Biochemist: Which surface of the target does this minibinder cover?

Structural biologist: A largely helical face of an acyl carrier protein from Bacteroidota, where acidic residues border a hydrophobic patch. All structures and outcomes here are computed, not measured.

Biochemist: The target is: MKENEKYSQLKNIVAAYLPEDIKVDSITENSDFTGELNINSANLVDIVLDLEDAFDIRLENEDMDRMKTVGDALRIINAKLVE

The starting binder is: SLREAFQEIRREFEEVDAPFMAQIDALFAQLREILGDGGLEEENDTPESKEVRRQIAAVRAIQLPLILAFWDIAREYRRIMANQ

Binder Trp71, in helix 2, covers target Val45, Val48, Leu49, Leu59, Glu60 and Met64. Would changing tryptophan 71 to glutamine let the mutant outcompete the start?

Structural biologist: Plausibly not; they look evenly matched, so the start remains our working design. Glutamine keeps only Val45 and Val48, suggesting the large ring is dispensable.

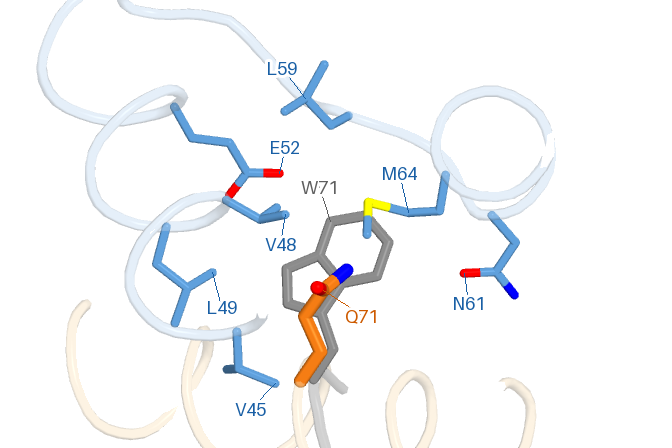
Tryptophan 71 (gray) to glutamine (orange), with target residues including Val45 and Val48 in blue. Dashes in these pictures mark polar contacts in a single prediction; the text follows the consensus of the predictions, so the two can differ.

Biochemist: Binder Arg79, in helix 2, has no steady partner. Could arginine 79 to glutamine weaken the interaction?

Structural biologist: Yes, it is predicted to. Glutamine has no partner either, so contacts don't explain this.

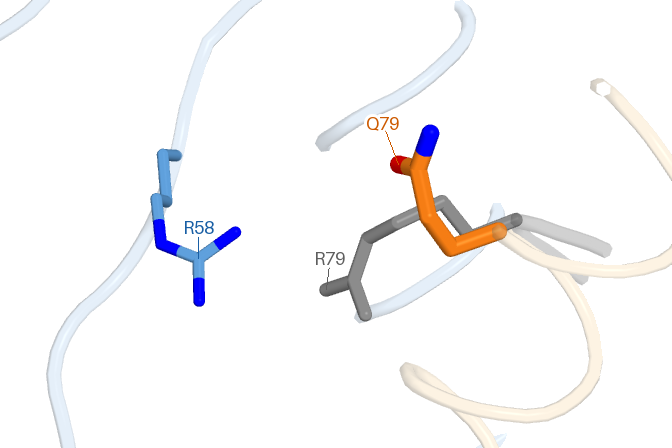
Arginine 79 to glutamine, with target Arg58.

Biochemist: Neighboring Arg78 touches target Leu49 and salt-bridges Asp50 and Asp53. How would you class arginine 78 to methionine plus arginine 79 to tyrosine: stronger, weaker or unchanged?

Structural biologist: Weaker, by prediction. The binder repositions, with methionine on target Val45 and Met64, and tyrosine on Asn61. Losing the salt bridges may contribute.

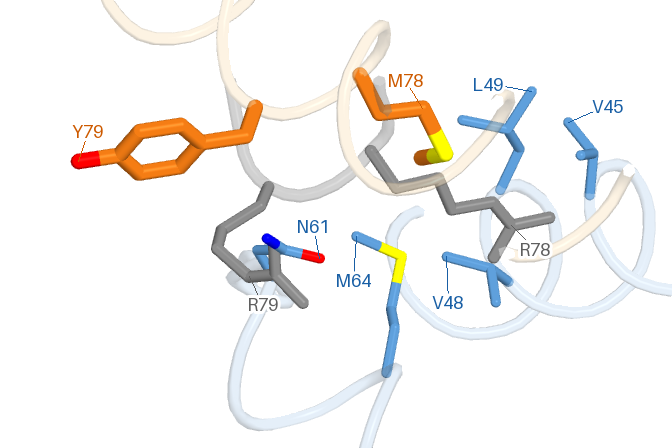
Arginine 78 to methionine and arginine 79 to tyrosine near target Val45, Asn61 and Met64, the old binder overlaid on the new pose.

Biochemist: Binder loop residue Leu40 grazes target Glu36. Arg75, in helix 2, touches target Leu49, salt-bridges Glu52 and hydrogen-bonds to Leu59's backbone. Does leucine 40 to isoleucine with arginine 75 to glutamate strengthen or weaken binding?

Structural biologist: It is predicted to weaken it greatly, and no reliable complex emerges. Glutamate could repel target Glu52, though neither change is isolated.

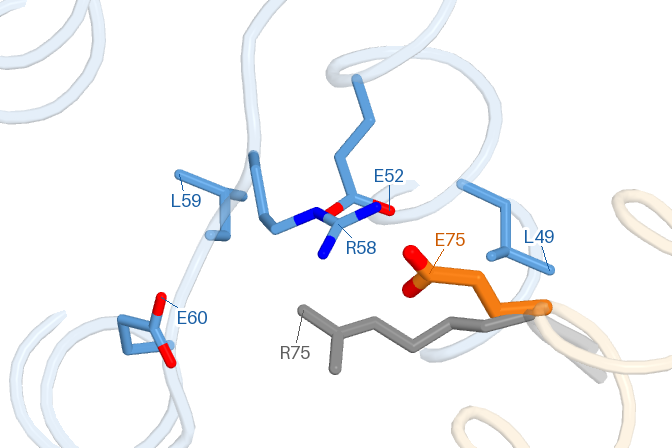
Arginine 75 to glutamate, overlaid on the earlier pose near target Glu52 and Leu59.

Biochemist: Binder Arg10, in helix 1, salt-bridges target Asp46; Arg60, in helix 2, hydrogen-bonds to target Thr34, Asn38 and Ile39. Is arginine 10 to asparagine with arginine 60 to methionine an improvement or a liability?

Structural biologist: A large predicted liability. Asparagine just brushes target Ala42, and methionine rests on Lys68. Neither replaces the arginines' polar bonds, which probably matters.

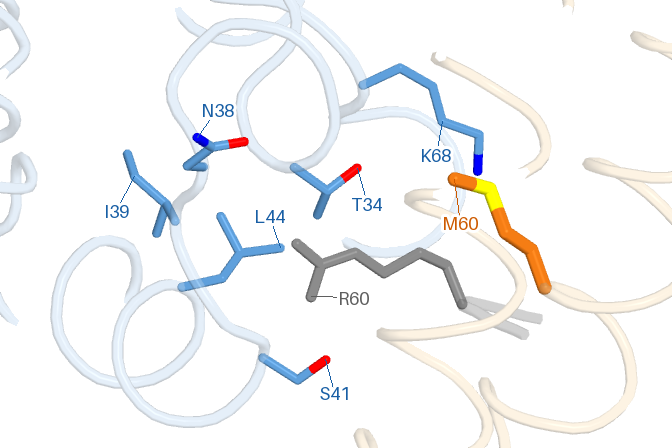
Arginine 60 to methionine, with target Thr34, Asn38 and Lys68.

Biochemist: Binder Ile56, in helix 2, skims target Thr34, while Arg75 pairs with target Glu52. Does isoleucine 56 to glycine with arginine 75 to phenylalanine leave affinity intact?

Structural biologist: No, predicted affinity drops sharply, and the binder's placement becomes uncertain. Glycine may loosen the helix, and phenylalanine cannot form a salt bridge.

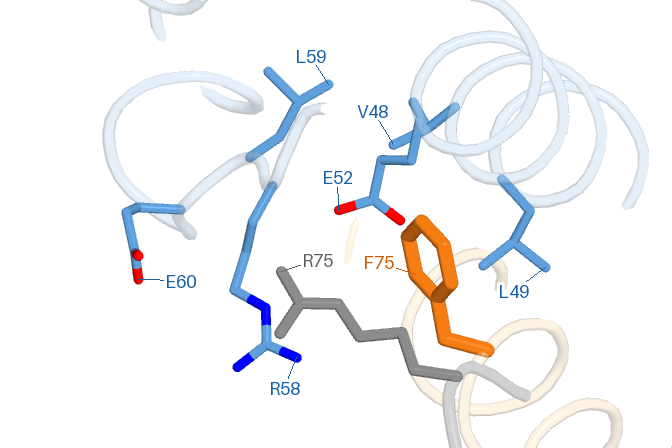
Arginine 75 to phenylalanine, overlaid on the earlier pose near target Leu49 and Glu52.

Biochemist: Binder Leu64, in helix 2, lies against target Asp65, and Arg78 holds target Asp50 and Asp53. Would leucine 64 to histidine with arginine 78 to leucine outcompete the working design?

Structural biologist: No, it is expected to lose badly. In an altered pose, histidine hydrogen-bonds to target Thr34 and Gly35, while leucine hardly reaches Asn61. Again, Arg78 may be needed to orient the helix.

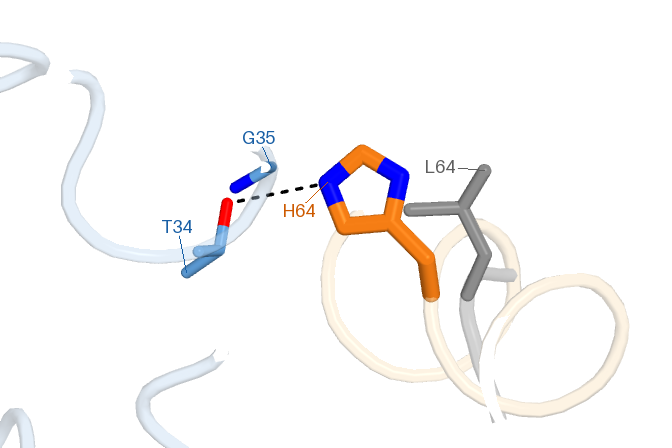
Leucine 64 to histidine near target Thr34 and Gly35, the old binder overlaid on the new pose.

Biochemist: Binder loop residue Thr46 makes no lasting contact, and Trp71 covers the hydrophobic patch. Could threonine 46 to valine with tryptophan 71 to leucine weaken the interaction?

Structural biologist: Unlikely; it is predicted to strengthen it, and both changes enter the working design. Leucine meets target Val45, Val48 and Leu49, while valine stays unengaged. A compact aliphatic side chain may fit better, but I cannot apportion the credit.

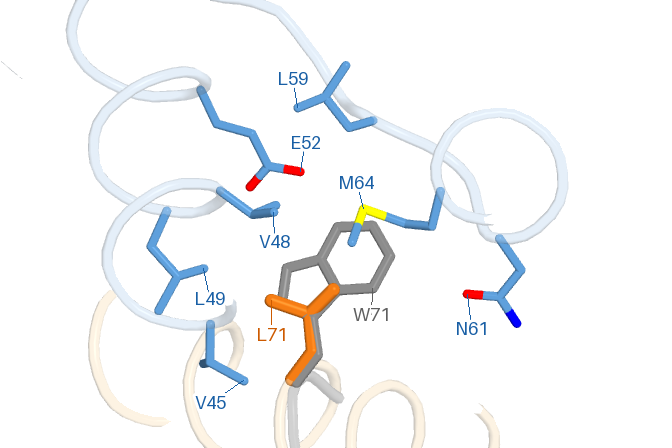
Tryptophan 71 to leucine, with target Val45, Val48 and Leu49.

Biochemist: Binder Phe70, in helix 2, rests on target Val45. Where does phenylalanine 70 to tyrosine fall: stronger, weaker or unchanged?

Structural biologist: Essentially unchanged in the prediction, so phenylalanine stays. Tyrosine still touches Val45, its hydroxyl apparently adding little.

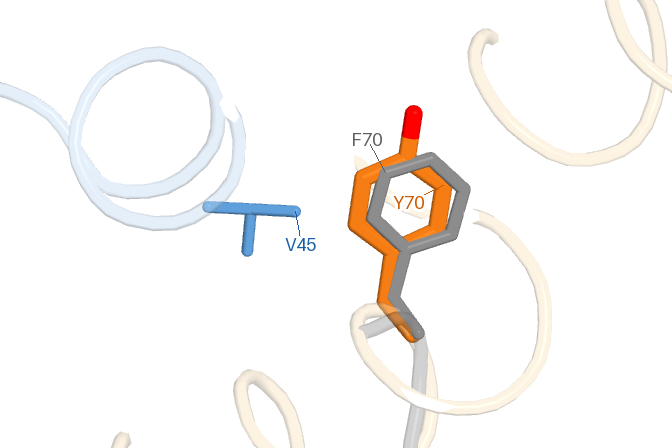
Phenylalanine 70 to tyrosine, with target Val45.

Biochemist: Binder Ala61, in helix 2, has no regular target contact. Does alanine 61 to lysine strengthen or weaken binding?

Structural biologist: Neither; predicted binding is similar, and alanine stays. Lysine finds no partner, so its charge presumably goes unused.

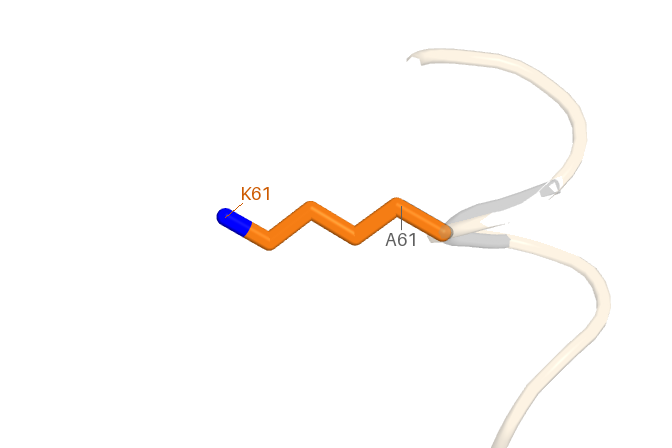
Alanine 61 to lysine, with no target residue close enough to draw.

Biochemist: Binder Leu64 now only grazes target Asp65, and Arg75 touches target Arg58 besides its earlier partners. Does leucine 64 to phenylalanine with arginine 75 to methionine help, or is it a liability?

Structural biologist: A predicted liability. Phenylalanine reaches target Met64 and methionine keeps Leu49, but that packing probably cannot repay the lost bonds to Glu52 and Leu59.

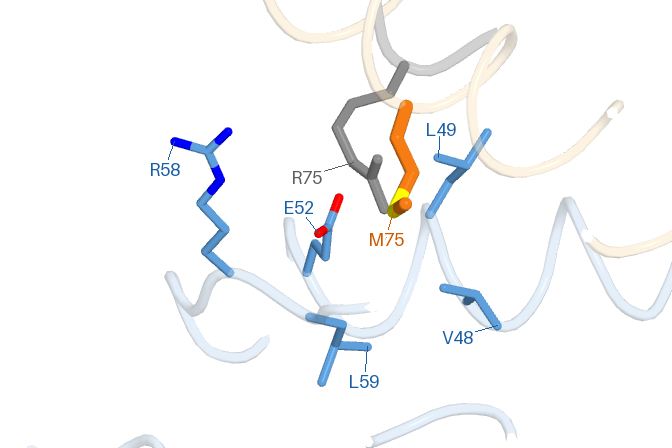
Arginine 75 to methionine, with target Leu49, Glu52 and Leu59.

Biochemist: Returning to the binder ring on target Val45, does phenylalanine 70 to isoleucine preserve affinity?

Structural biologist: No, modelled affinity drops. Isoleucine still touches Val45, while target Leu49 trades binder Arg75 for Ala74. Since tyrosine is tolerated, a flat ring may fit better than a branched chain.

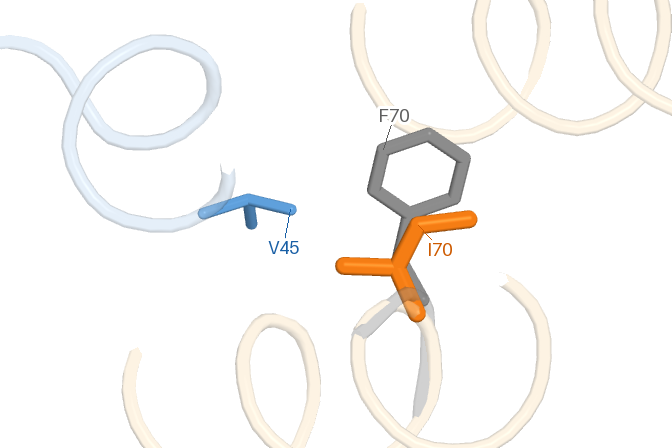
Phenylalanine 70 to isoleucine, with target Val45.

Biochemist: Binder Phe13, in helix 1, sits against target Ser41 and Ala42. Would the phenylalanine 13 to tryptophan mutant outcompete the working design?

Structural biologist: No, it is expected to lose. Tryptophan adds target Val45, but binder Leu71 loses that contact, hinting at crowding.

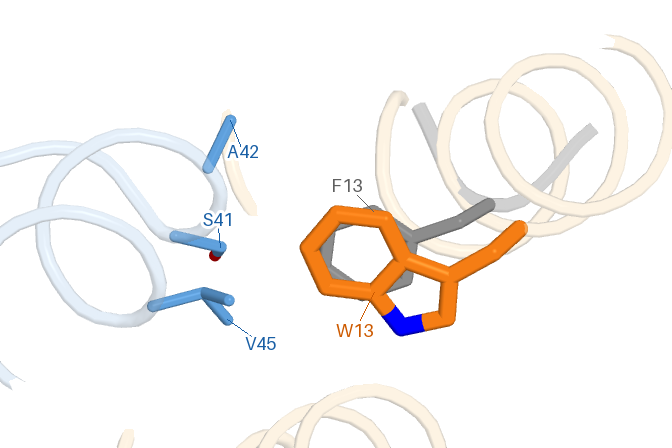
Phenylalanine 13 to tryptophan, with target Ser41, Ala42 and Val45.

Biochemist: Binder Asp17, in helix 1, hydrogen-bonds to target Ser41, and Arg75 bonds to target Glu52 and Leu59. Could aspartate 17 to glutamate with arginine 75 to phenylalanine weaken the interaction?

Structural biologist: Yes, the predicted loss is large. Glutamate keeps the Ser41 bond, and phenylalanine packs broadly, including on target Val48, Leu49 and Glu52. Yet Arg75's polar bonds vanish, as does binder Arg78's bridge to target Asp50, which may explain the loss.

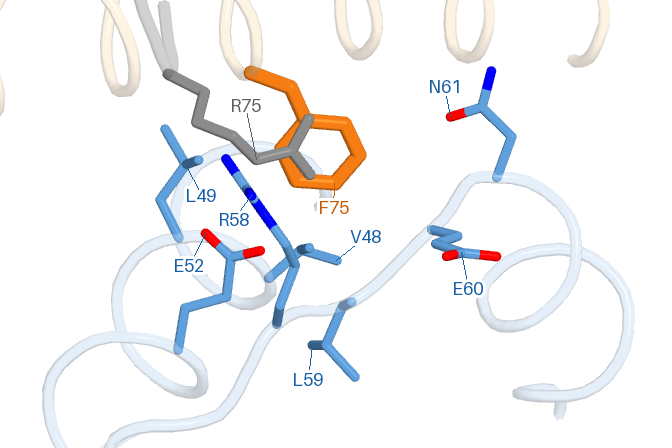
Arginine 75 to phenylalanine, with target Val48, Leu49 and Glu52.

Biochemist: Binder Phe28, in helix 1, lies over target Gly35, Glu36 and Asn38. Is the phenylalanine 28 to tryptophan mutant stronger, weaker or unchanged?

Structural biologist: Stronger, as computed, and it becomes the working design. Tryptophan spans target Asp32, Gly35 and Glu36. Binder Arg10 gains a hydrogen bond to target Asn43, although binder Asp25 and Arg32 lose their bonds to target Asn38 and Asp21. The broader ring may seat helix 1 better.

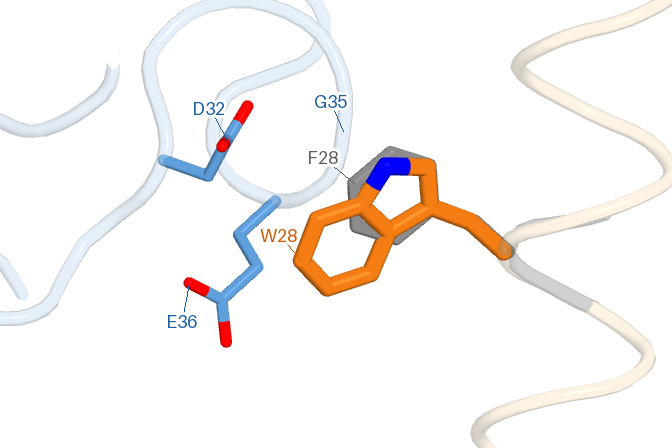
Phenylalanine 28 to tryptophan near target Asp32, Gly35 and Glu36, the old binder overlaid on the new pose.

Biochemist: Binder Arg60 now salt-bridges target Asp32, hydrogen-bonds to Thr34 and touches Lys68. Does arginine 60 to lysine strengthen or weaken binding?

Structural biologist: Neither; predicted binding stays about the same, so arginine remains. Lysine keeps only the Thr34 bond, suggesting a positively charged donor suffices.

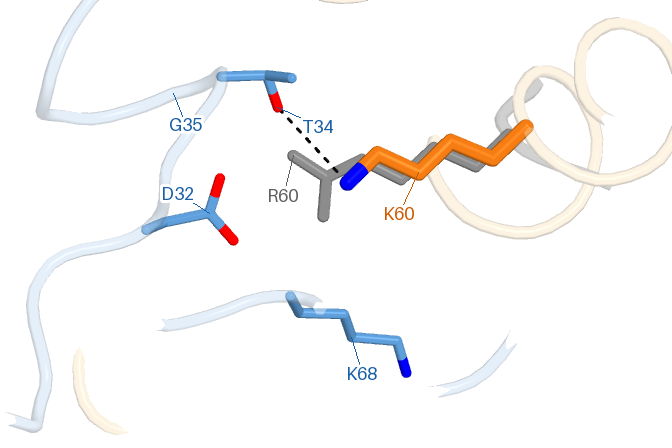
Arginine 60 to lysine, with target Asp32 and Thr34.

Biochemist: Which design is best overall?

Structural biologist: The one carrying threonine 46 to valine, tryptophan 71 to leucine and phenylalanine 28 to tryptophan. It is predicted to bind far better than the start, with a confidently modelled interface: SLREAFQEIRREFEEVDAPFMAQIDALWAQLREILGDGGLEEENDVPESKEVRRQIAAVRAIQLPLILAFLDIAREYRRIMANQ

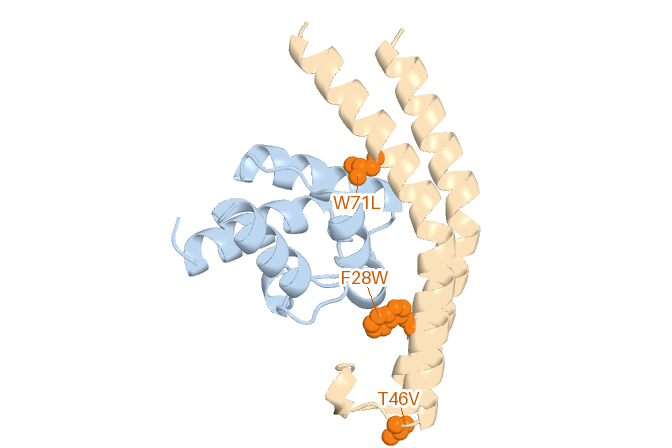
The final complex, target pale blue and binder pale orange, with changed side chains as orange spheres.

Biochemist: So what does this target want?

Structural biologist: The predictions favor well-fitted packing flanked by positive charge. On the binder, that means Trp28 over target Gly35, Phe13 against target Ser41 and Ala42, and an aromatic residue at 70 beside Leu71 on the hydrophobic patch, though leucine's gain comes paired with Val46. Binder Asp17 and Gln63 hydrogen-bond to target Ser41. Arginines at 10, 75 and 78 meet the target's acids, and 60 accepts arginine or lysine.

They disfavor tryptophan at 13, isoleucine at 70 and glutamine at 79. Every mutant that removes an interface arginine's charge also fares worse, albeit always alongside another change, so the predictions argue against trading those polar bonds for extra hydrophobic contact.